The target is bacterial uL23, a protein of the large ribosomal subunit. Its sequence is: MIPQEIIIRPILTEKSTELEAVNNQYTFEVHRAANKIEIRKAVEMVFGVRVDKVRTMVMRGNLRRVGRFTGKTRQWKKAVVTLHSGDAIDLYGED

The binder is a nanobody, numbered sequentially rather than by an antibody scheme, and it starts as: EVQLVESGGGLVQAGGSLRLSCVASGITIRDNAMAWYRQPPGNERDWVATILLRNTNYADSVKGRFTVSRDNAKNTLYLQMNSLEPEDTATYYCWDYYNRIWGQGTLVTVSS

This is the structural model for those sequences.
């Protein structure tokens, strides 16, 4: 699995934004098959940062309407990544 | 009504350039990892480039020649292809990793 396929999107909520500011923790949706070792390497390579800790959680799908059907979205994996002191990820690019 | 629509493909001579566009409708792509893939005739779909926020990554075969970018105001993904070679001939697809949808593809043919 190539690192570019592992990190799917940042999770940007009021709670995750506070964790970033207070704990240097960043929350991502990641490929469901990725393990902690792969996630650490992907974050370090993609963002050029040092990772101290990775926590992962498998999240349940939500019910939502798709056309005429109501069904759960697929399970997804959330990763909370703690960066080494002095490193940061700029999730809000300026350009 | 959710869709990705690629455009900008065509016939180009070797050494030439093309710019592909992928316009997203019914979704916002700003925060999603987005990618370009290509499928050469008779072959499997190959990864070309990925963009996530301000970070870009490329397959070795296209590094230095292709540039992926995104215009968030237009909800559009781009692929600038320079120094094209006949081996770049393929149908090019955009892919949204979060929504798990493909575009319909746009054909690029590079003649010698």
């Amino acid at each position: 699995m190539i690192p570019q396929e592992i990190i799917i999107r940042p999770i940007l909520t009021e709670k995750s934004t506070e964790l970033e500011a207070v704990n240097n923790q960043y929350t991502f949706e990641v490929h469901r098959a990725a393990n902690k070792i792969e996630i650490r390497k992907a974050v370090e390579m993609v963002f050029g940062v040092r990772v101290d800790k990775v926590r992962t959680m498998v999240m349940r799908g939500n019910l939502r309407r798709v056309g005429r059907f109501t069904g759960k979205t697929r399970q997804w994996k959330k990763a909370v990544v703690t960066l080494h002191s002095g490193d940061a990820i700029d999730l809000y690019g300026e350009d | 009504e959710v869709q990705l629509v690629e455009s900008g493909g065509g016939l180009v001579q070797a050494g030439g350039s093309l710019r592909l566009s992928c316009v997203a409708s019914g979704i916002t792509i700003r925060d999603n990892a987005m990618a370009w893939y290509r499928q050469p005739p008779g072959n499997e779909r190959d990864w070309v480039a990925t963009i996530l926020l301000r970070n870009t990554n490329y397959a070795d075969s296209v590094k230095g020649r292709f540039t992926v970018s995104r215009d968030n105001a237009k909800n559009t993904l781009y692929l600038q292809m320079n120094s094209l070679e006949p081996e770049d001939t393929a149908t090019y697809y955009c892919w949204d990793y979060y929504n798990r949808i493909w575009g319909q593809g746009t054909l690029v043919t590079v003649s010698s």

The site on the target combines strand residues I8, R9, P10 and E29, helical residues Q4, E5 and M45 to F47, and loop residues I2, I7 and A88 to G93. Every structure and binding change here comes from computer prediction, with nothing measured at the bench. Each mutant is made from, and compared with, the best design so far, called the incumbent.

What are L53K, N55V and Y98R together likely to do to binding?

Likely diminish it greatly. In the binder's CDR2, L53 rests against target P10 and L91, and N55 against target V46 and F47. In CDR3, Y98 lies on target I8, R9 and E29 and hydrogen-bonds to R9. The mutant cannot be placed reliably, so any explanation is an inference: lysine brings charge to a nonpolar patch, and arginine may repel target R9.

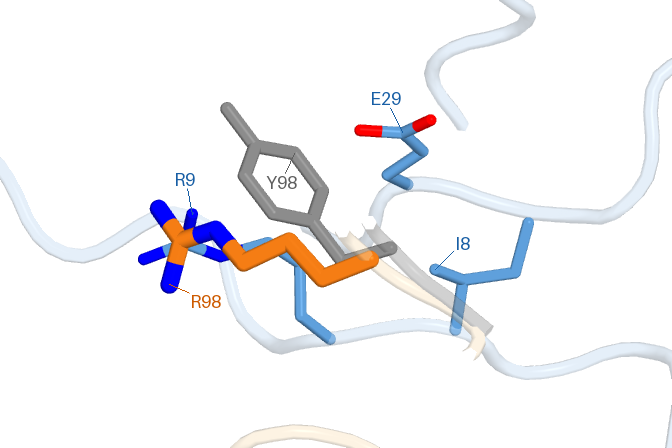
Y98R overlaid on the earlier pose near target I8, R9 and E29, with the old side chain gray, the new one orange and target residues blue. Each close-up shows one of several predicted models, with close polar atoms joined by dashes; the description keeps to bonds found in a majority of the models.

Do D31G, Y97F and Y98L favour binding or disfavour it?

They are predicted to disfavour it strongly. Binder D31, in CDR1, only grazes target I8 to P10, while Y97, in CDR3, leans on target E5. No dependable pose emerges for the mutant. Losing the ring and hydroxyl of Y98 could matter, as could a CDR1 loosened by glycine, but the effects cannot be separated.

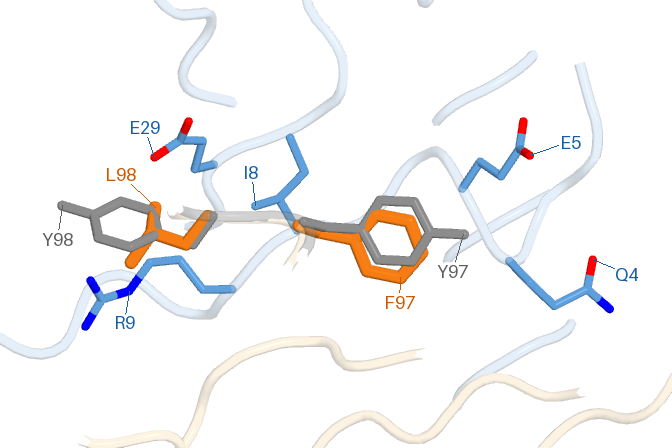
Y98L and Y97F overlaid on the earlier pose, near target E5, I8, R9 and E29.

Does L53G make this nanobody a weaker binder?

Yes, it is predicted to be weaker. Glycine removes the side chain that covers target P10 and L91, and the binder's position becomes uncertain. Presumably nothing in this design makes up for the lost hydrophobic contact.

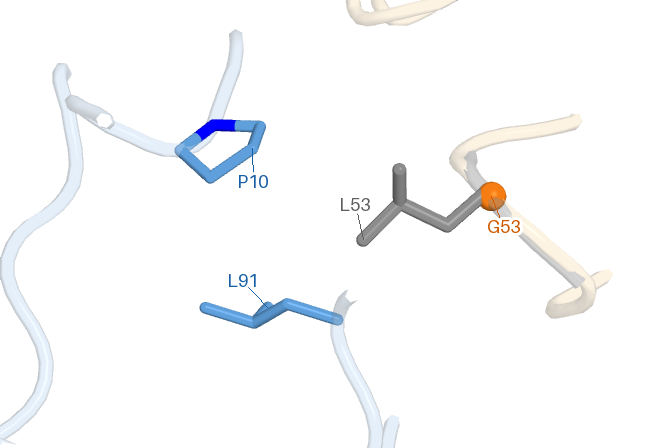
L53G overlaid on the earlier pose, beside target P10 and L91.

What is Y97L likely to do to binding?

Likely enhance it, and this mutant becomes the incumbent. The CDR3 leucine sits against target E5, just as the tyrosine does. The smaller side chain may fit more comfortably beside that helix, though the contacts themselves do not explain the gain.

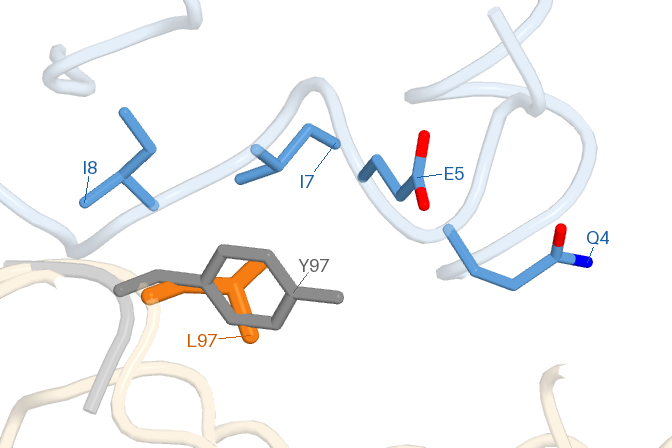
Y97L among target Q4, E5, I7 and I8.

Do A33I, T50L and L53F favour binding or disfavour it?

They disfavour it heavily in the prediction, leaving no trustworthy pose. Binder A33, in CDR1, touches target I8 and shares a backbone-to-backbone hydrogen bond with it, so a bulky isoleucine could push the two chains apart. Binder T50, in CDR2, only brushes target Q4, but its larger replacement may also contribute, as may phenylalanine against target P10 and L91.

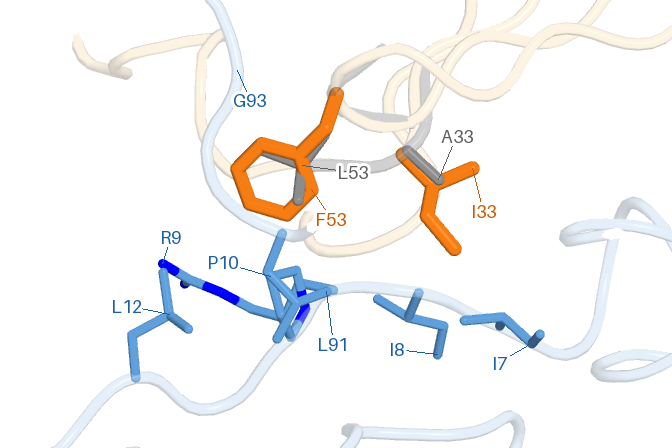
L53F and A33I overlaid on the earlier pose, near target I7, I8, P10 and L91.

Does L52Y weaken the nanobody's hold on the target?

Yes, a much weaker hold is expected. Binder L52, in CDR2, nestles against target I7 and F47, a hydrophobic pairing well suited to leucine. The mutant has no convincing placement, perhaps because the space cannot take a longer, rigid side chain with a polar tip.

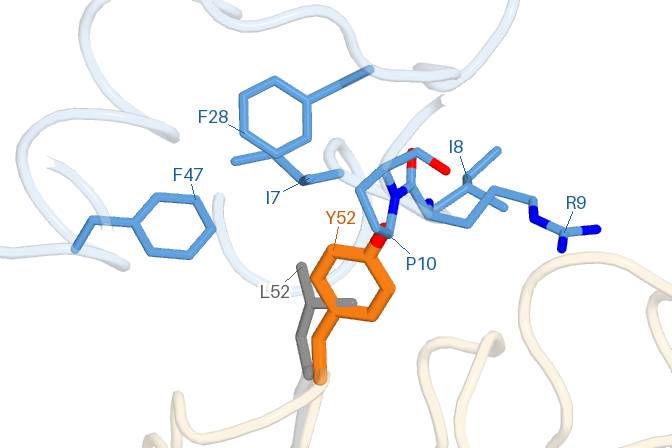
L52Y overlaid on the earlier pose, near target I7, P10, F28 and F47.

What is R54K likely to do to binding?

Likely little or nothing, so the incumbent keeps its arginine. Binder R54, in CDR2, forms a salt bridge with target D90, touches G93 and hydrogen-bonds to the backbone of Y92. Lysine drops that hydrogen bond but keeps the salt bridge and lies against target D90 and G93. Preserving the positive charge seems to be enough here.

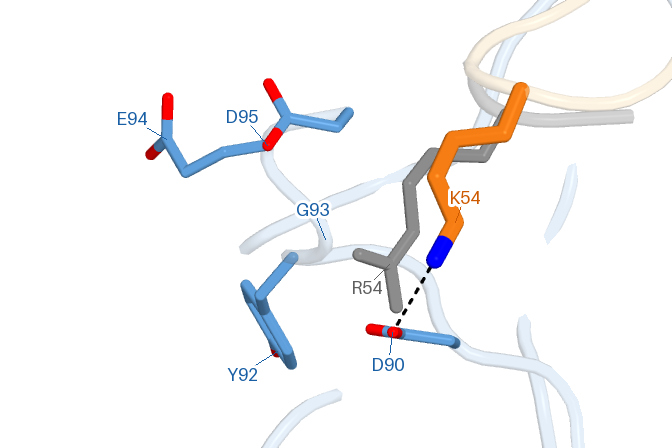
R54K beside target D90, Y92 and G93.

With L97 now in the binder, does L53G favour binding or disfavour it?

It is predicted to disfavour it, this time by a wide margin. The leucine's contact with target P10 and L91 is again removed, and the pose again becomes unreliable. The improved CDR3 apparently cannot compensate.

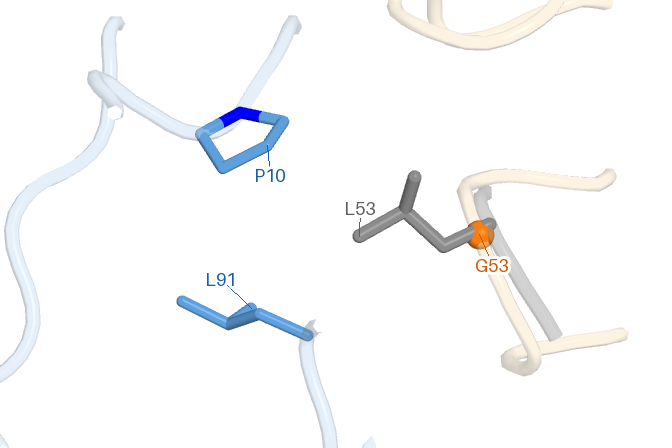
L53G overlaid on the pose of the L97 design, beside target P10 and L91.

Does Y98P make this nanobody a weaker binder?

Yes, weaker by prediction. The tyrosine spans target I8, R9 and E29, whereas proline reaches only I8. Binder R54 picks up a contact with target E94, but that seems too little to replace a broad ring lying across the target's strands.

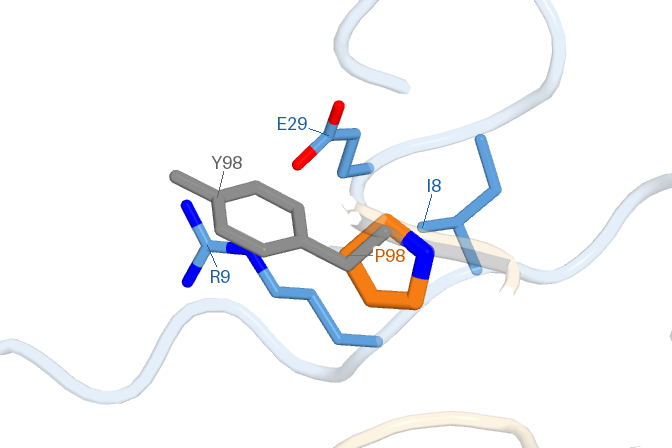
Y98P beside target I8, R9 and E29.

What are A33F, L53Y and Y98P likely to do to binding?

Likely diminish it sharply, and no clear pose is found. Proline is already unfavourable alone. In addition, phenylalanine may crowd the backbone hydrogen bond to target I8, and tyrosine may fit poorly where leucine meets target P10 and L91.

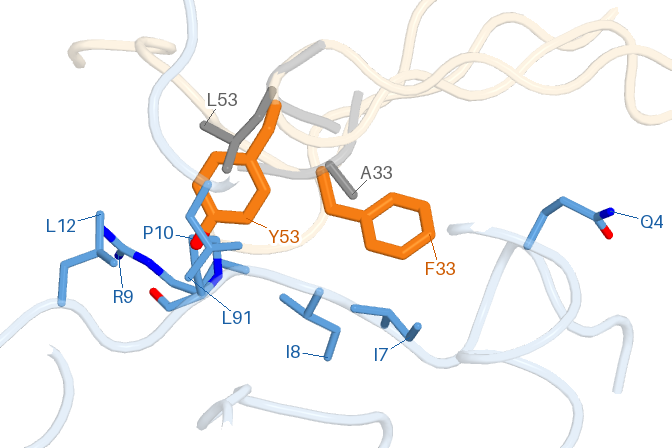
L53Y and A33F overlaid on the earlier pose, near target I7, I8, P10 and L91.

Do R54K, L97D and Y98P favour binding or disfavour it?

They strongly disfavour it, as modelled, and the arrangement of the complex is left in doubt. Alone, R54K is about neutral and Y98P is harmful. L97D puts a negative charge where leucine touches target E5, so repulsion plausibly adds to the damage.

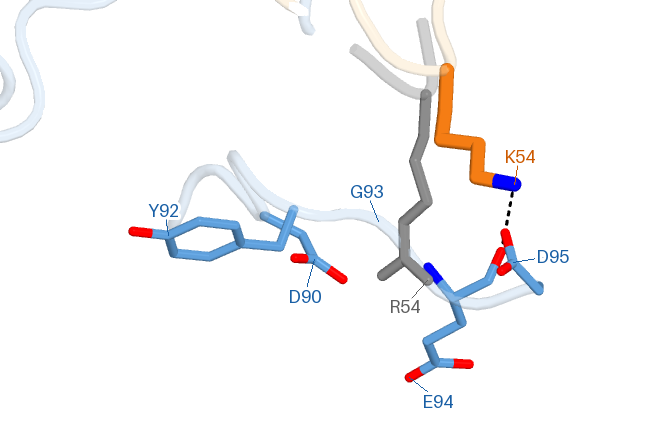
The R54K edit of this mutant, with target D90, Y92 and G93.

Does L97I make this nanobody a weaker binder?

Yes, far weaker in the prediction. Isoleucine still meets target E5 and also reaches I8. Elsewhere, binder N57 gains a hydrogen bond to the backbone of target V46, while the binder's framework W47 loses touch with target I2. Branching close to the backbone may shift how the binder sits, but these contacts do not account for so large a drop.

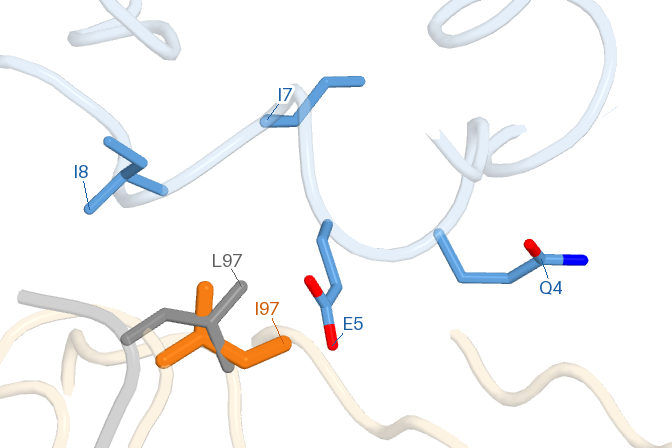
L97I among target Q4, E5, I7 and I8.

What is L53Y alone likely to do to binding?

Likely diminish it a great deal. With tyrosine replacing the leucine against target P10 and L91, the binder has no well-defined position. A larger side chain is not necessarily a better one, and this spot may lack room for a ring.

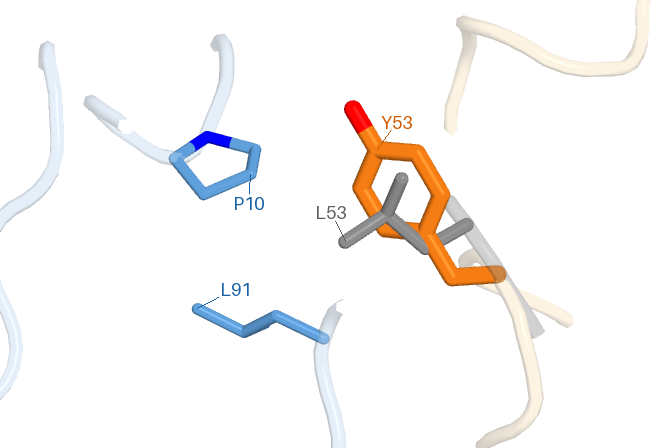
L53Y beside target P10 and L91.

Does R54Y favour binding or disfavour it?

It is expected to disfavour it severely, and no credible pose results. Tyrosine cannot form the arginine's salt bridge with target D90. Since lysine is tolerated, lost charge is a reasonable explanation, although the ring's shape could also be at fault.

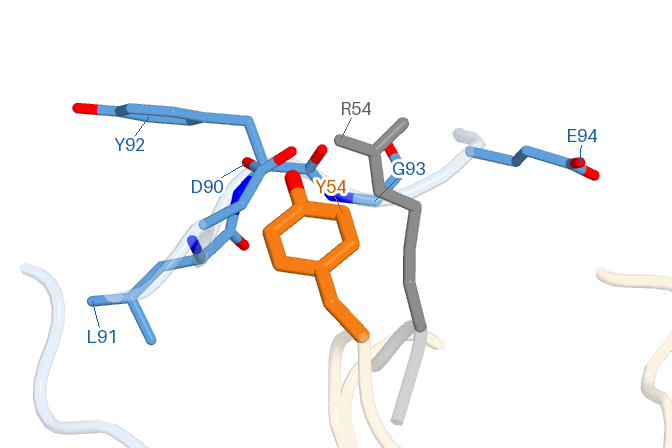
R54Y overlaid on the earlier pose, along target D90 to E94.

Do N55R, L97M and Y98W make this nanobody a weaker binder?

Yes, it is computed to be much weaker. In the incumbent, N55 touches target F47, L97 meets target E5, and Y98 covers target I8, R9 and E29. Each replacement is longer or bulkier, so crowding is possible, but without a reliable pose no single edit can be blamed.

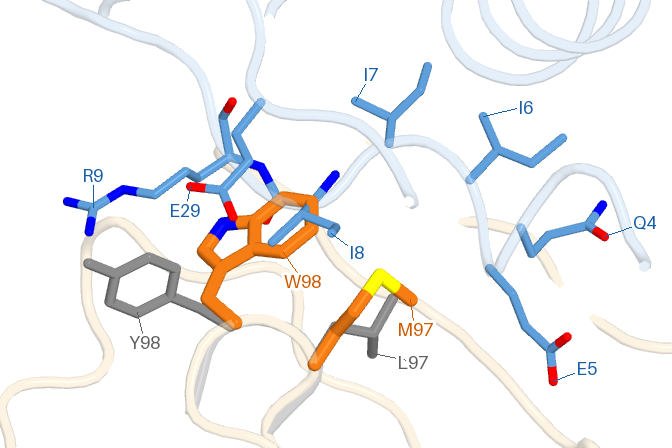
Y98W and L97M overlaid on the earlier pose, near target E5, I8, R9 and E29.

What are A33S, L53G and R54K likely to do to binding?

Likely enhance it, and all three pass into the new incumbent. Serine keeps alanine's contacts with target I8 and adds hydrogen bonds to the backbone of target I7 and I8. G53 gives up the leucine's packing and only skims target L91 and Y92. K54 trades the arginine's contacts, including the salt bridge, for packing against those same two residues and a backbone-to-backbone hydrogen bond with L91.

Nearby, binder R30 now touches target Y92, binder D31 hydrogen-bonds to it, and binder L52 moves from target I7 to L91. Glycine, harmful alone, may let CDR2 settle differently once serine secures CDR1.

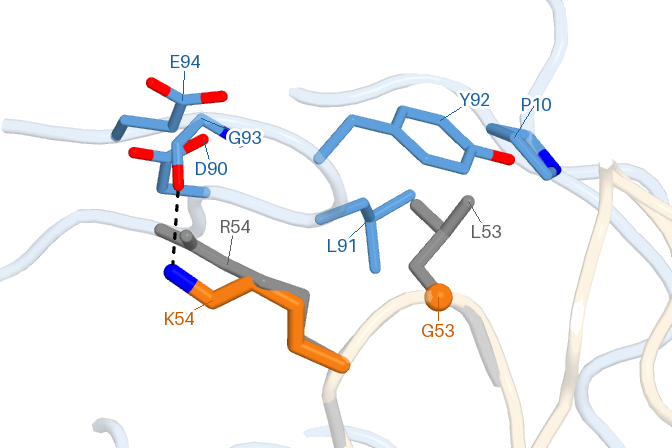
R54K and L53G with target P10 and D90 to E94.

Does the reversion S33A favour binding or disfavour it?

It disfavours it greatly, according to the prediction, so serine stays. Alanine lacks the hydroxyl that bonds to the backbone of target I7 and I8, and the pose becomes uncertain without it. This isolates S33 as necessary alongside G53 and K54, though it does not show what serine would do without them.

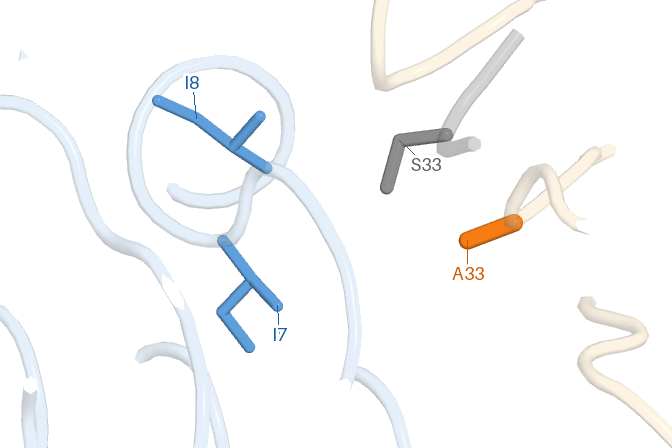
S33A beside target I7 and I8.

Does N55Y make this nanobody a weaker binder?

No, it is predicted to be a stronger one, and it takes over as the incumbent. Asparagine touches only target F47. Tyrosine keeps that contact, extends across target I89, D90 and L91, and hydrogen-bonds to the backbone of D90, probably helping by bridging helix and loop. Binder K54 also shifts its packing from target L91 to D90, and binder R100 no longer sits close to the like-charged target R74.

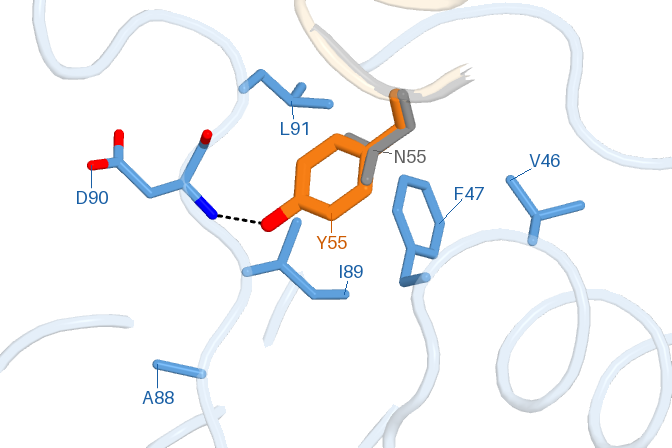
N55Y among target F47, I89, D90 and L91.

What are S33F, L97N and Y98P likely to do to binding?

Likely diminish it drastically, with no believable pose remaining. Phenylalanine cannot supply serine's side-chain hydrogen bonds to target I7 and I8, asparagine replaces the nonpolar contact with target E5, and proline removes the ring that reaches target R9 and E29. Any or all could contribute.

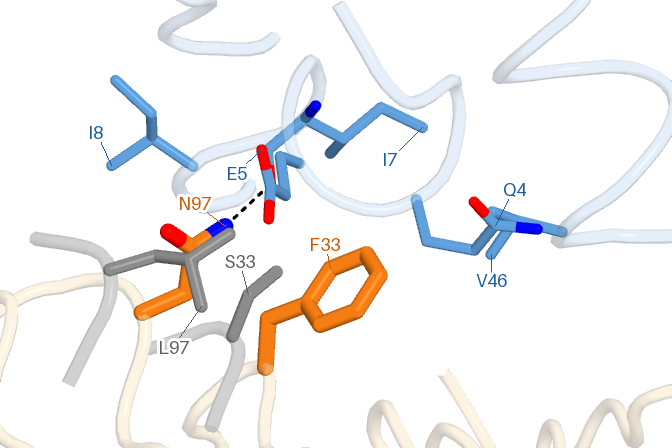
S33F and L97N near target Q4, E5, I7 and I8.

Which design comes out best overall?

The one carrying A33S, L53G, R54K, N55Y and Y97L, which has a confidently modelled interface and is predicted to bind far better than the start. Its sequence is: EVQLVESGGGLVQAGGSLRLSCVASGITIRDNSMAWYRQPPGNERDWVATILGKYTNYADSVKGRFTVSRDNAKNTLYLQMNSLEPEDTATYYCWDLYNRIWGQGTLVTVSS

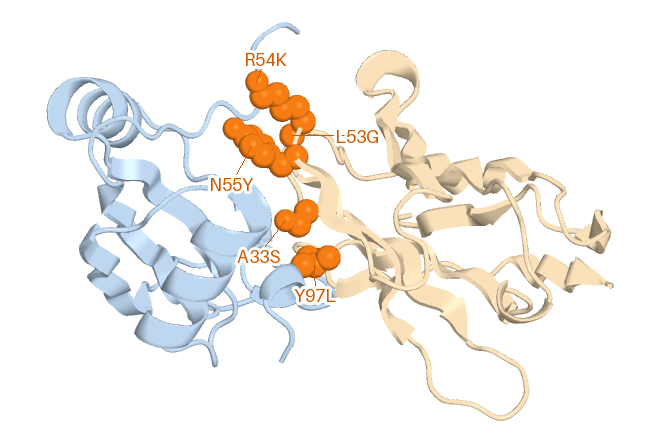
The whole final complex, with the target pale blue, the binder pale orange and the side chains that differ from the start as orange spheres.

What does this target want from a binder?

Along the target's E5 to R9 stretch, the predictions favour a small hydrogen-bonding serine at binder position 33, leucine at 97 against E5, and tyrosine at 98 across I8, R9 and E29. The binder's framework supports these, with Y37 bonding to target E5 and W47 resting on target I2 and Q4, though neither is varied here.

Around target F47 and the I89 to Y92 loop, they favour leucine at binder position 52, a positive charge at 54 and tyrosine at 55. In the final design, K54 makes both a salt bridge with target D90 and a backbone hydrogen bond with target L91, while binder R30 and D31 hold target Y92. Binder position 53 depends on context: leucine fares best in the original setting, and glycine succeeds only in company with S33 and K54.

The predictions argue against tyrosine at binder positions 52, 53 or 54, isoleucine at 97 and proline at 98. Bulky residues at 33 and acidic or polar replacements for L97 also look unpromising, although that evidence comes only from mutants with several edits.